A binder for this site has to cover a broad, largely nonpolar surface of helix and β-strand without stranding the polar groups scattered through it. The target is a DNA-binding response regulator from Ancylomarina, and the starting point is a 74-residue, three-helix minibinder. All structures and outcomes here come from computation, with nothing measured by experiment.

Target: MMRRRKEKYWEKASRQLVSDLELEDKFHLNGDLKISFDTAYFIMDASNLNVVWASKKSIDILNLPPVVLEGYTFLEYIVKNVHPTDIPKIETYLDLAQQEKDFTFSEILSLKHSDGCWRDIYMNIVVGTRYPNNFPEQLFGCIIDLTNQLSNRPKSKTESLDFKTKKELDLISSLSKREMEILNLIIRGFTDKEIGVELNISYYTADTHRKNIINKLKVKNTACLAYFAGKIGIF

Starting binder: SPYFYGDTEEEKDAELLTELALFIINYVRSAGLVNKKVEEIIQEIFSAIYEADKEKIFDALKKLVKEVKKIKSQ

Predicted structure:
Amino acid sequence: MMRRRKEKYWEKASRQLVSDLELEDKFHLNGDLKISFDTAYFIMDASNLNVVWASKKSIDILNLPPVVLEGYTFLEYIVKNVHPTDIPKIETYLDLAQQEKDFTFSEILSLKHSDGCWRDIYMNIVVGTRYPNNFPEQLFGCIIDLTNQLSNRPKSKTESLDFKTKKELDLISSLSKREMEILNLIIRGFTDKEIGVELNISYYTADTHRKNIINKLKVKNTACLAYFAGKIGIF
Amino acid sequence: SPYFYGDTEEEKDAELLTELALFIINYVRSAGLVNKKVEEIIQEIFSAIYEADKEKIFDALKKLVKEVKKIKSQ
Repeated sequence: MMRRRKEKYWEKASRQLVSDLELEDKFHLNGDLKISFDTAYFIMDASNLNVVWASKKSIDILNLPPVVLEGYTFLEYIVKNVHPTDIPKIETYLDLAQQEKDFTFSEILSLKHSDGCWRDIYMNIVVGTRYPNNFPEQLFGCIIDLTNQLSNRPKSKTESLDFKTKKELDLISSLSKREMEILNLIIRGFTDKEIGVELNISYYTADTHRKNIINKLKVKNTACLAYFAGKIGIF
Repeated sequence: SPYFYGDTEEEKDAELLTELALFIINYVRSAGLVNKKVEEIIQEIFSAIYEADKEKIFDALKKLVKEVKKIKSQ
């Protein structure tokens, strides 16, 4: 008989906060309280783009060397290890960030990992905090490792994966304005009943839209839809 | 300089609360459950994360959850 580990005080306190927000079913996939299994987080200083904090999962996914964690520039590391076809995505972000206070990075990058393989990483970076003068102070980063999430399709080189990702983004762009509203609510964890209340439509109408969205995006079910949309970062 | 949490029990607790805080912040902003007070609390959470102070992180998180529940009940 396997001996059950005693839940620590802070694990119990964390579970209560998740429960208070009614998020326990969405983010409790394997029986233990853990923060989202697919999403990892980091924090950057907006002035120099250095990592100021990274979760253990972020360090693993990005294969961050100690020098980056000790103040070597994150940007230099990413540029050195990213697939050359993704360099324009980074350059566009840097150009727009110079001109706009609210610019968001939201891209899929192929990063060369220590095992010599390319890993496909969704990276979303937004302003985390601001100074009183409204300039960004810290940036908040979210990452998802997409490499293992395509196990139902032939795993291909970065160029082939980029093609699949563009195809998936094109499918999302084919959704009507109303379908995008409903997809946004699904991604944020709304049930069909909650969608109905939010948009003043029946539960059955919301369910019909969910099925239509699933069909248009060519995913298998609602769980795949939520996961697919979360990994692409259309929030 | 970058701050990392080590392997002591104190540092593991701070890491747990930091990951939870960032998860909840991401949820709250993505769900549009924000107002001026919520954003002020989020800034307090980031400040507490910088200090690696688990009690401050948790206290600010409780404030955030309380405010978000008020918005959801509207």

The binder's first helix crosses the site, with its second helix over the target's strands and its third against a target helix. Every substitution is in the binder and is made on the working design, the best one so far.

The first design combines E19→K, Y27→W and L61→N, and is predicted to bind much more weakly. In the starting complex, these positions meet the target's I35, W53 and S55, its L23, and its L17, respectively. The variant has no reliable placement, so I cannot apportion blame among the reversed charge, the larger ring and the loss of a nonpolar side chain.

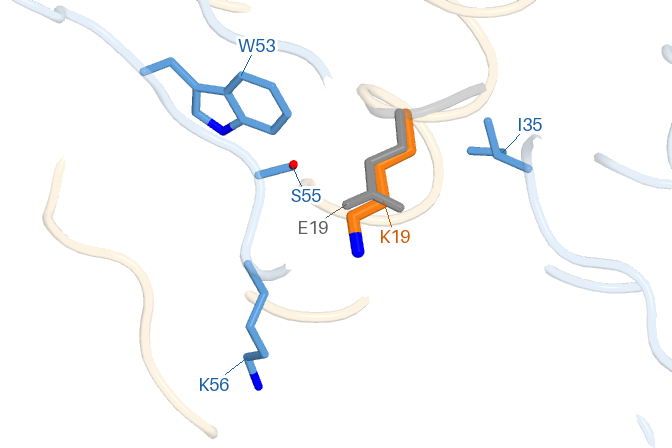
E19→K laid onto the earlier pose, with the old side chain gray, the new one orange, and target I35, W53, S55 and K56 blue. Only one of the repeated predictions is pictured each time, with dashes for its possible hydrogen bonds; only those that persist from model to model count as bonds in the text.

Y3→F leaves predicted binding about the same. This residue of the N-terminal loop rests against target V52 and W53, and phenylalanine keeps both while reaching V51 and L69. The hydroxyl seems dispensable on this nonpolar patch, but the starting design stays in place.

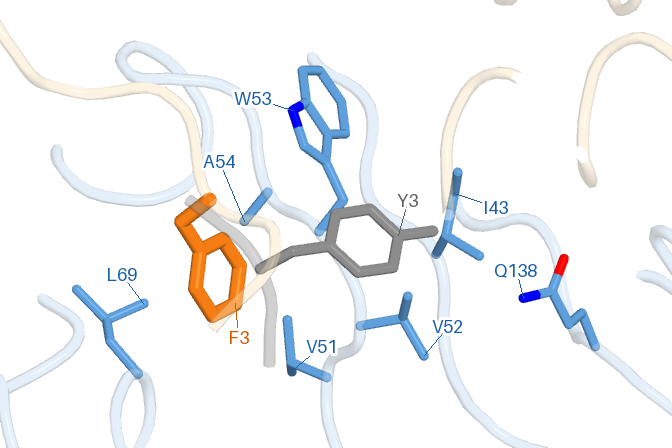
Y3→F with target V51, V52, W53 and L69.

With L22→S, the binder is predicted to bind far more weakly. Leucine projects from the first helix among target Y41, I43, W53 and F140. Serine retains Y41 and F140 and finds C142, but loses I43 and W53, while binder T18 also leaves W53. A small polar side chain probably underfills this hydrophobic patch.

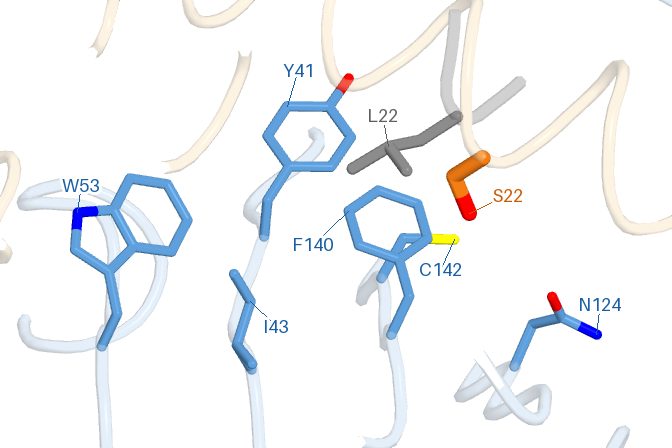
L22→S among target Y41, I43, W53, F140 and C142.

E19→A, F23→L and K69→I together weaken predicted binding. The binder shifts, and position 19 exchanges target I35, W53 and S55 for T39. Position 23 keeps target F27 but trades L23, S36 and Y41 for I35, Y122, N124 and C142. The new isoleucine in the third helix meets target D20, which lysine only grazed. No single substitution can be held responsible.

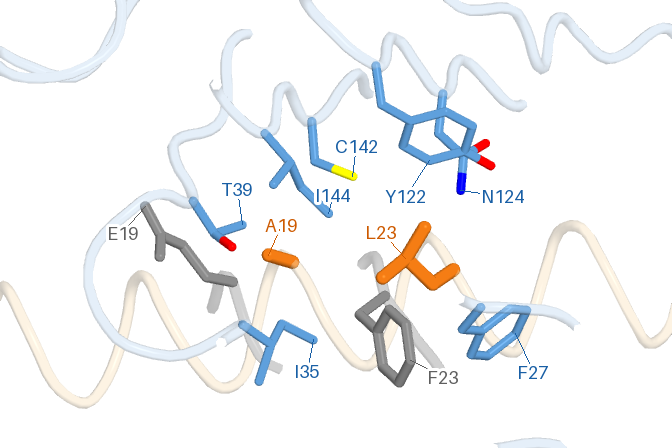
F23→L and E19→A near target F27, I35, T39, Y122, N124 and C142.

The L20→T design is predicted to bind more tightly. Leucine lay against S14 and L17 of the target's helix. Threonine gives up L17 but hydrogen-bonds to S14, and binder F23 gains target V18. A serine in an interface benefits from a polar partner, and the smaller side chain may also let the helices settle together. This becomes the working design.

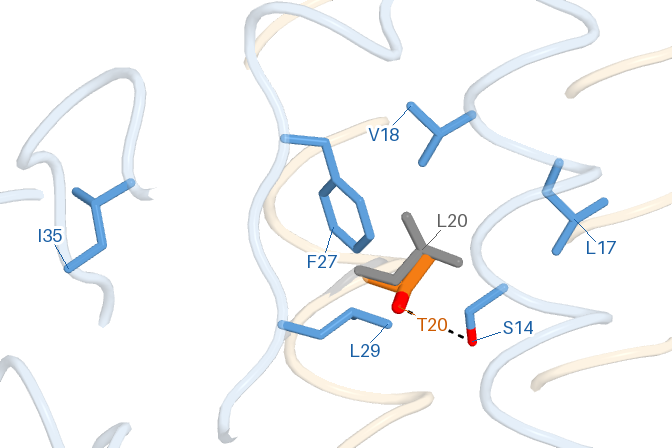
L20→T beside target S14, L17 and V18.

Adding E19→F, L22→A and F58→I gives a design predicted to bind much more weakly. Beforehand, binder E19 touches target S55, L22 sits in its hydrophobic patch, and F58 covers target W10, A13 and L17. Afterwards there is no dependable arrangement to inspect. Shortening L22 is a suspect, given the serine result, but is not isolated here.

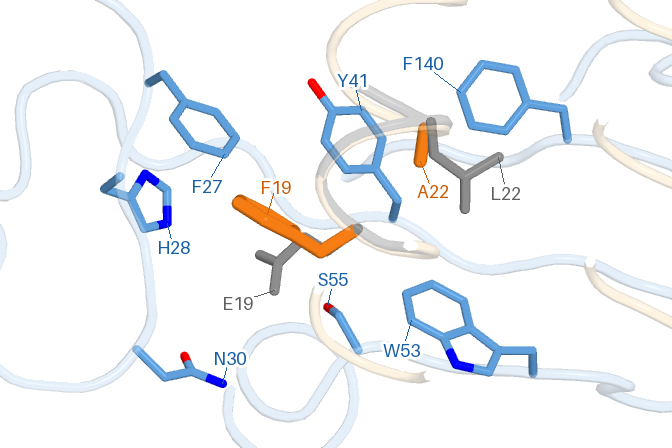
E19→F and L22→A laid onto the earlier pose, near target Y41, W53, S55 and F140.

Predicted binding also falls steeply with E9→I, F23→I and V65→I. Position 9 loses its salt bridge to target K8. The ring at 23 had spanned target V18, L23, K26, F27 and Y41, whereas isoleucine reaches only F27. Position 65 adds target D20 to L17 and L21. The binder moves, pulling L22 off target I43 and W53. Losing the broad aromatic surface plausibly contributes.

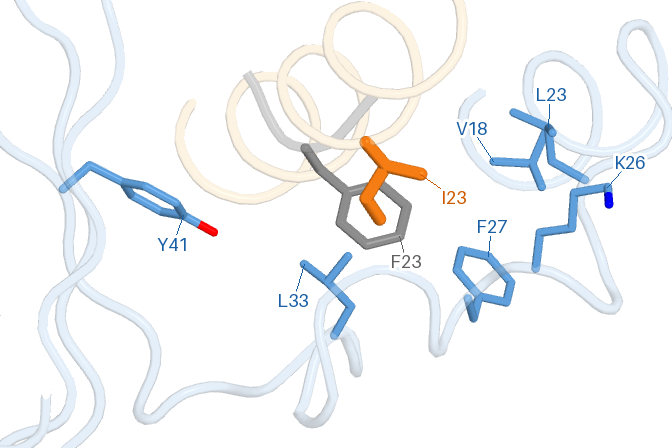
F23→I with target V18, L23, K26, F27 and Y41.

R29→Y is predicted to bind more weakly. Arginine, toward the end of the first helix, hydrogen-bonds to the backbone of target G128. Tyrosine instead lies against target I108, Y122 and L146 in a shifted complex. Binder Q43 gains hydrogen bonds to target S106 and N124, but L22 loses target I43 and W53, and the new contacts apparently do not repay the old.

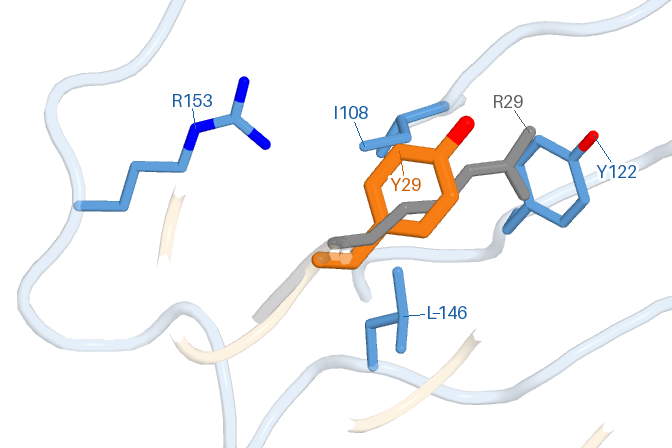
R29→Y by target I108, Y122 and L146, with the old binder laid onto the new pose.

A design carrying P2→M, Y3→I and Q43→R is predicted to bind more tightly. Position 2 still touches target V52, and position 3 both V52 and W53. In the second helix, arginine keeps glutamine's hydrogen bond to the target R130 backbone and forms a salt bridge with E137. Binder G6 also gains a backbone hydrogen bond to target K56, and binder E15 meets W53. The charge pair is an attractive explanation, though the loop may matter as much. All three substitutions enter the working design.

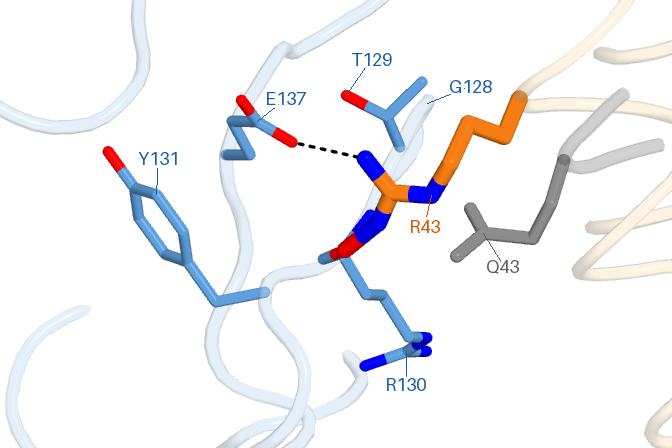
Q43→R with target T129, R130 and E137.

N26→Y lowers predicted affinity. Asparagine in the first helix touches target V126, while tyrosine reaches I108, Y122, L146 and L150, much the same patch it found from position 29. Again the binder shifts, and its G6 and E15 lose their hydrogen bonds to target K56. The long ring may be accommodated only by disturbing the rest of the interface.

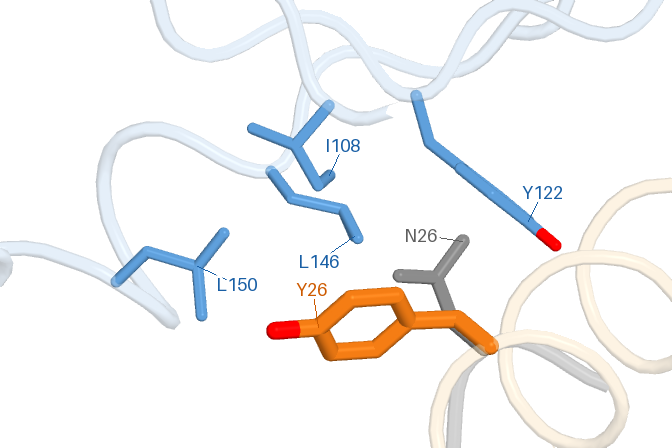
N26→Y by target I108, Y122, L146 and L150, with the old binder laid onto the new pose.

With N26→Q, the design is likewise predicted to bind more weakly. Glutamine trades target V126 for contact with F140 and a hydrogen bond to N124, which looks reasonable locally. Elsewhere, however, binder E15 loses target W53 and its salt bridge to K56, and binder F46 loses target V52. Those losses may outweigh the gain.

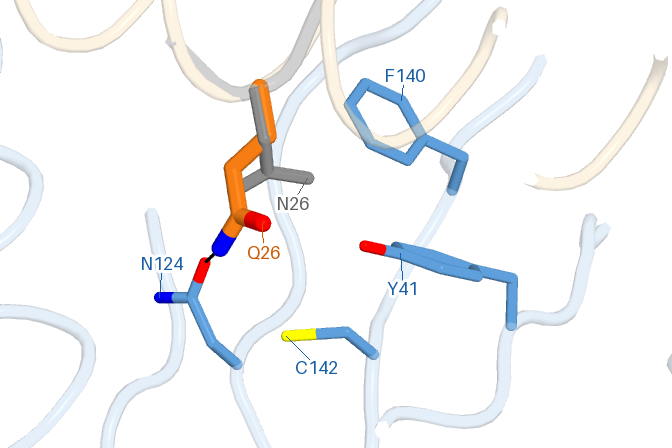
N26→Q near target N124 and F140, with the old binder laid onto the new pose.

E9→V, E15→A and V65→A bring a large drop in predicted binding. Position 9 has no persistent partner before or after. Binder E15 had leaned on target W53 and held K56 by both a salt bridge and a hydrogen bond to its backbone; alanine merely brushes W53. Position 65 keeps target L21 but loses L17, and the binder shifts. Either truncation could be costly.

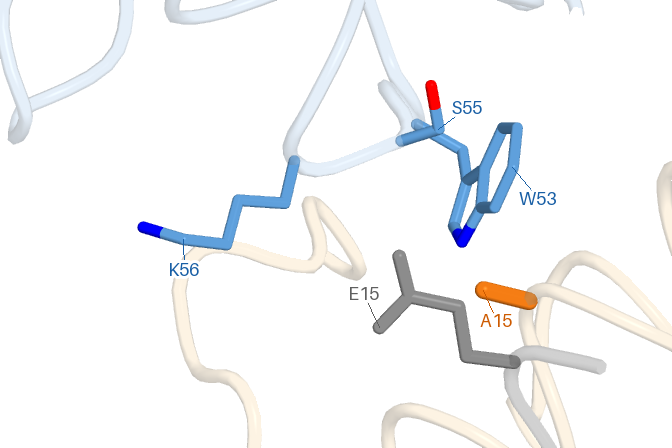
E15→A beside target W53, S55 and K56.

On its own, L17→Y is predicted to bind much more weakly. Both side chains touch target W10 from the first helix, so the local contacts explain little. The binder does lose T20's hydrogen bond to target S14, along with the contacts of E15 with target W53 and E19 with target Y41. I suspect the larger ring disturbs how the helix sits.

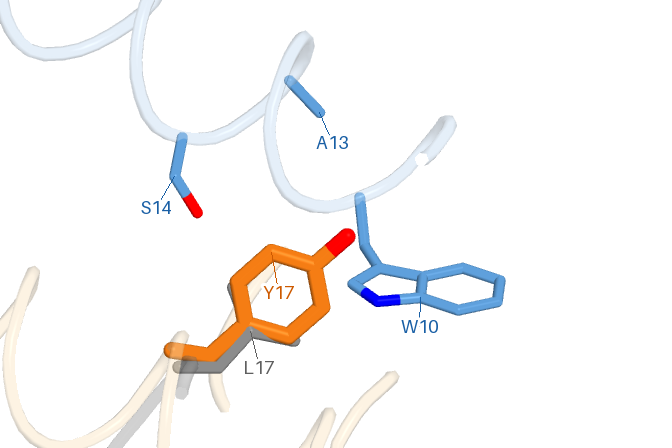
L17→Y with target W10, A13 and S14.

For E9→R, R43→K and F58→L, the prediction is again much weaker binding. The new arginine forms a salt bridge with target E7. Lysine at 43, however, keeps neither the E137 salt bridge nor the R130 backbone hydrogen bond, and leucine at 58 retains target W10 and A13 but misses L17. Arginine's forked guanidinium and phenylalanine's reach may both matter, though this design cannot separate them.

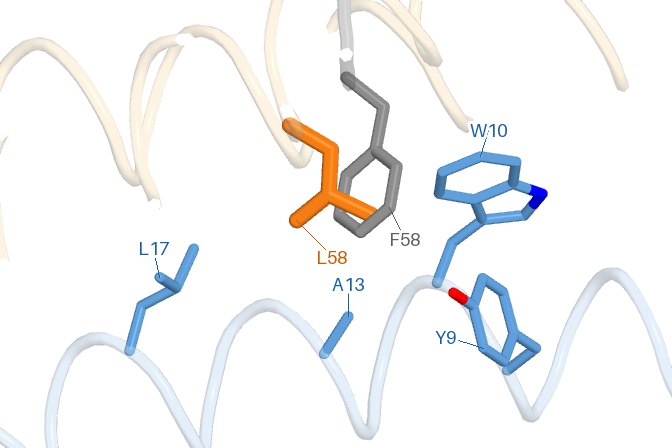
F58→L against target W10, A13 and L17.

E55→H makes no appreciable difference to predicted binding. Either side chain touches target W10 from the third helix, and binder F4 picks up target I59. The position seems tolerant of this exchange, and the working design keeps its glutamate.

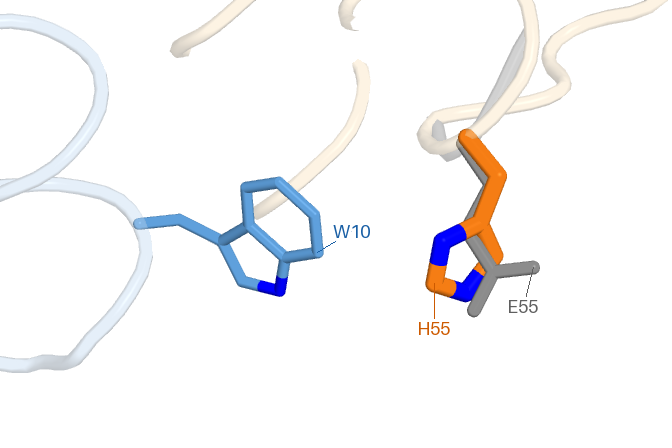
E55→H next to target W10.

The combination of L22→R, I25→N and V65→L is predicted to bind more weakly. Arginine gives up target I43 and W53, keeps Y41 and F140, and hydrogen-bonds to N124 and the F140 backbone. Asparagine stays against target F140 and bonds to the V127 backbone, while leucine at 65 adds target D20. Binder G6 and E15 lose their hydrogen bonds to target K56. The new polar contacts may not cover the cost of burying a charge where leucine sat.

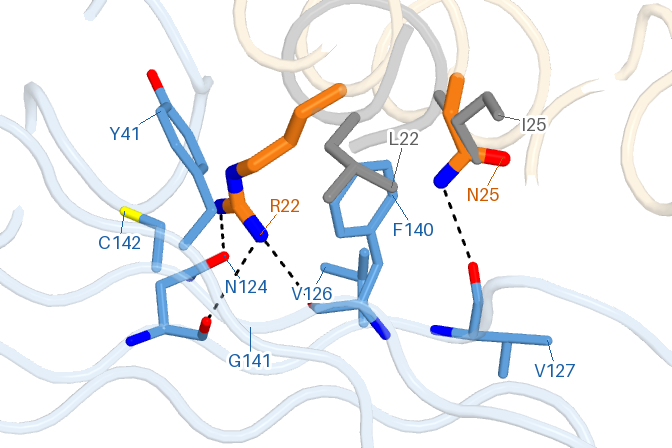
L22→R and I25→N among target Y41, N124, V127, F140 and C142.

With N26→H, the design is predicted to bind more tightly. Histidine keeps target V126, extends to Y41, F140, G141 and C142, and hydrogen-bonds to the backbone of N124 and F140. Binder F23 also gains target I35. Shorter than tyrosine and more rigid than glutamine, the imidazole seems to fill the space and satisfy the backbone without sacrificing contacts elsewhere. It joins the working design.

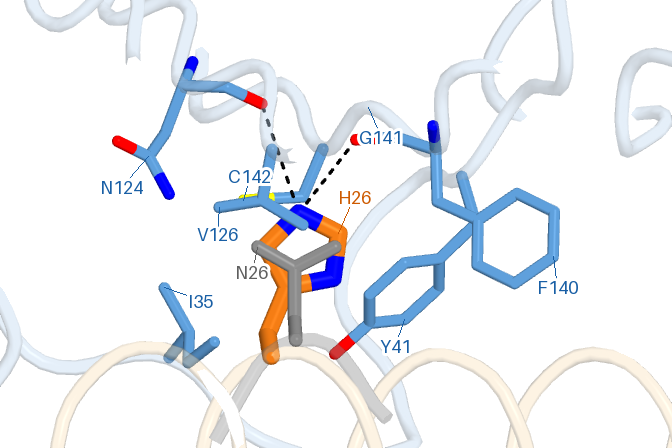
N26→H with target Y41, N124, V126, F140, G141 and C142.

That design is the best of the run, carrying P2→M, Y3→I, L20→T, N26→H and Q43→R, and it is predicted to bind much more tightly than the start.

Final binder: SMIFYGDTEEEKDAELLTETALFIIHYVRSAGLVNKKVEEIIREIFSAIYEADKEKIFDALKKLVKEVKKIKSQ

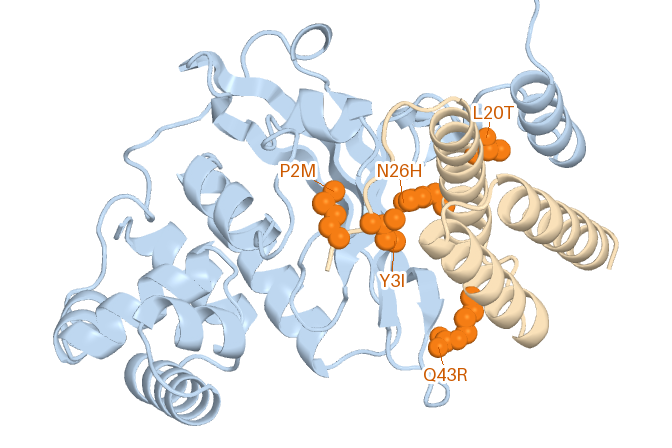
The final complex, with the target pale blue, the binder pale orange and the substituted side chains as orange spheres.

For this target, the predictions favor a first helix with a hydrophobic center and closely fitted polar groups around it. They favor leucine at 22 against target Y41, I43, W53 and F140, leucine at 17 beside target W10, threonine at 20 for target S14, histidine at 26 for the strand backbone, and arginine at 29 reaching target G128. Support for keeping the rings of binder F23 and F58, E15 for target K56, and R43 for target E137 is less direct, since these changed only in combinations. The N-terminal loop accepts several nonpolar side chains over target V52 and W53, and position 55 takes glutamate or histidine.

The predictions argue against a small or polar residue at 22, glutamine at 26, and tyrosine at 17, 26 or 29. A new contact is a poor bargain in these models when it draws the binder away from target W53 and K56.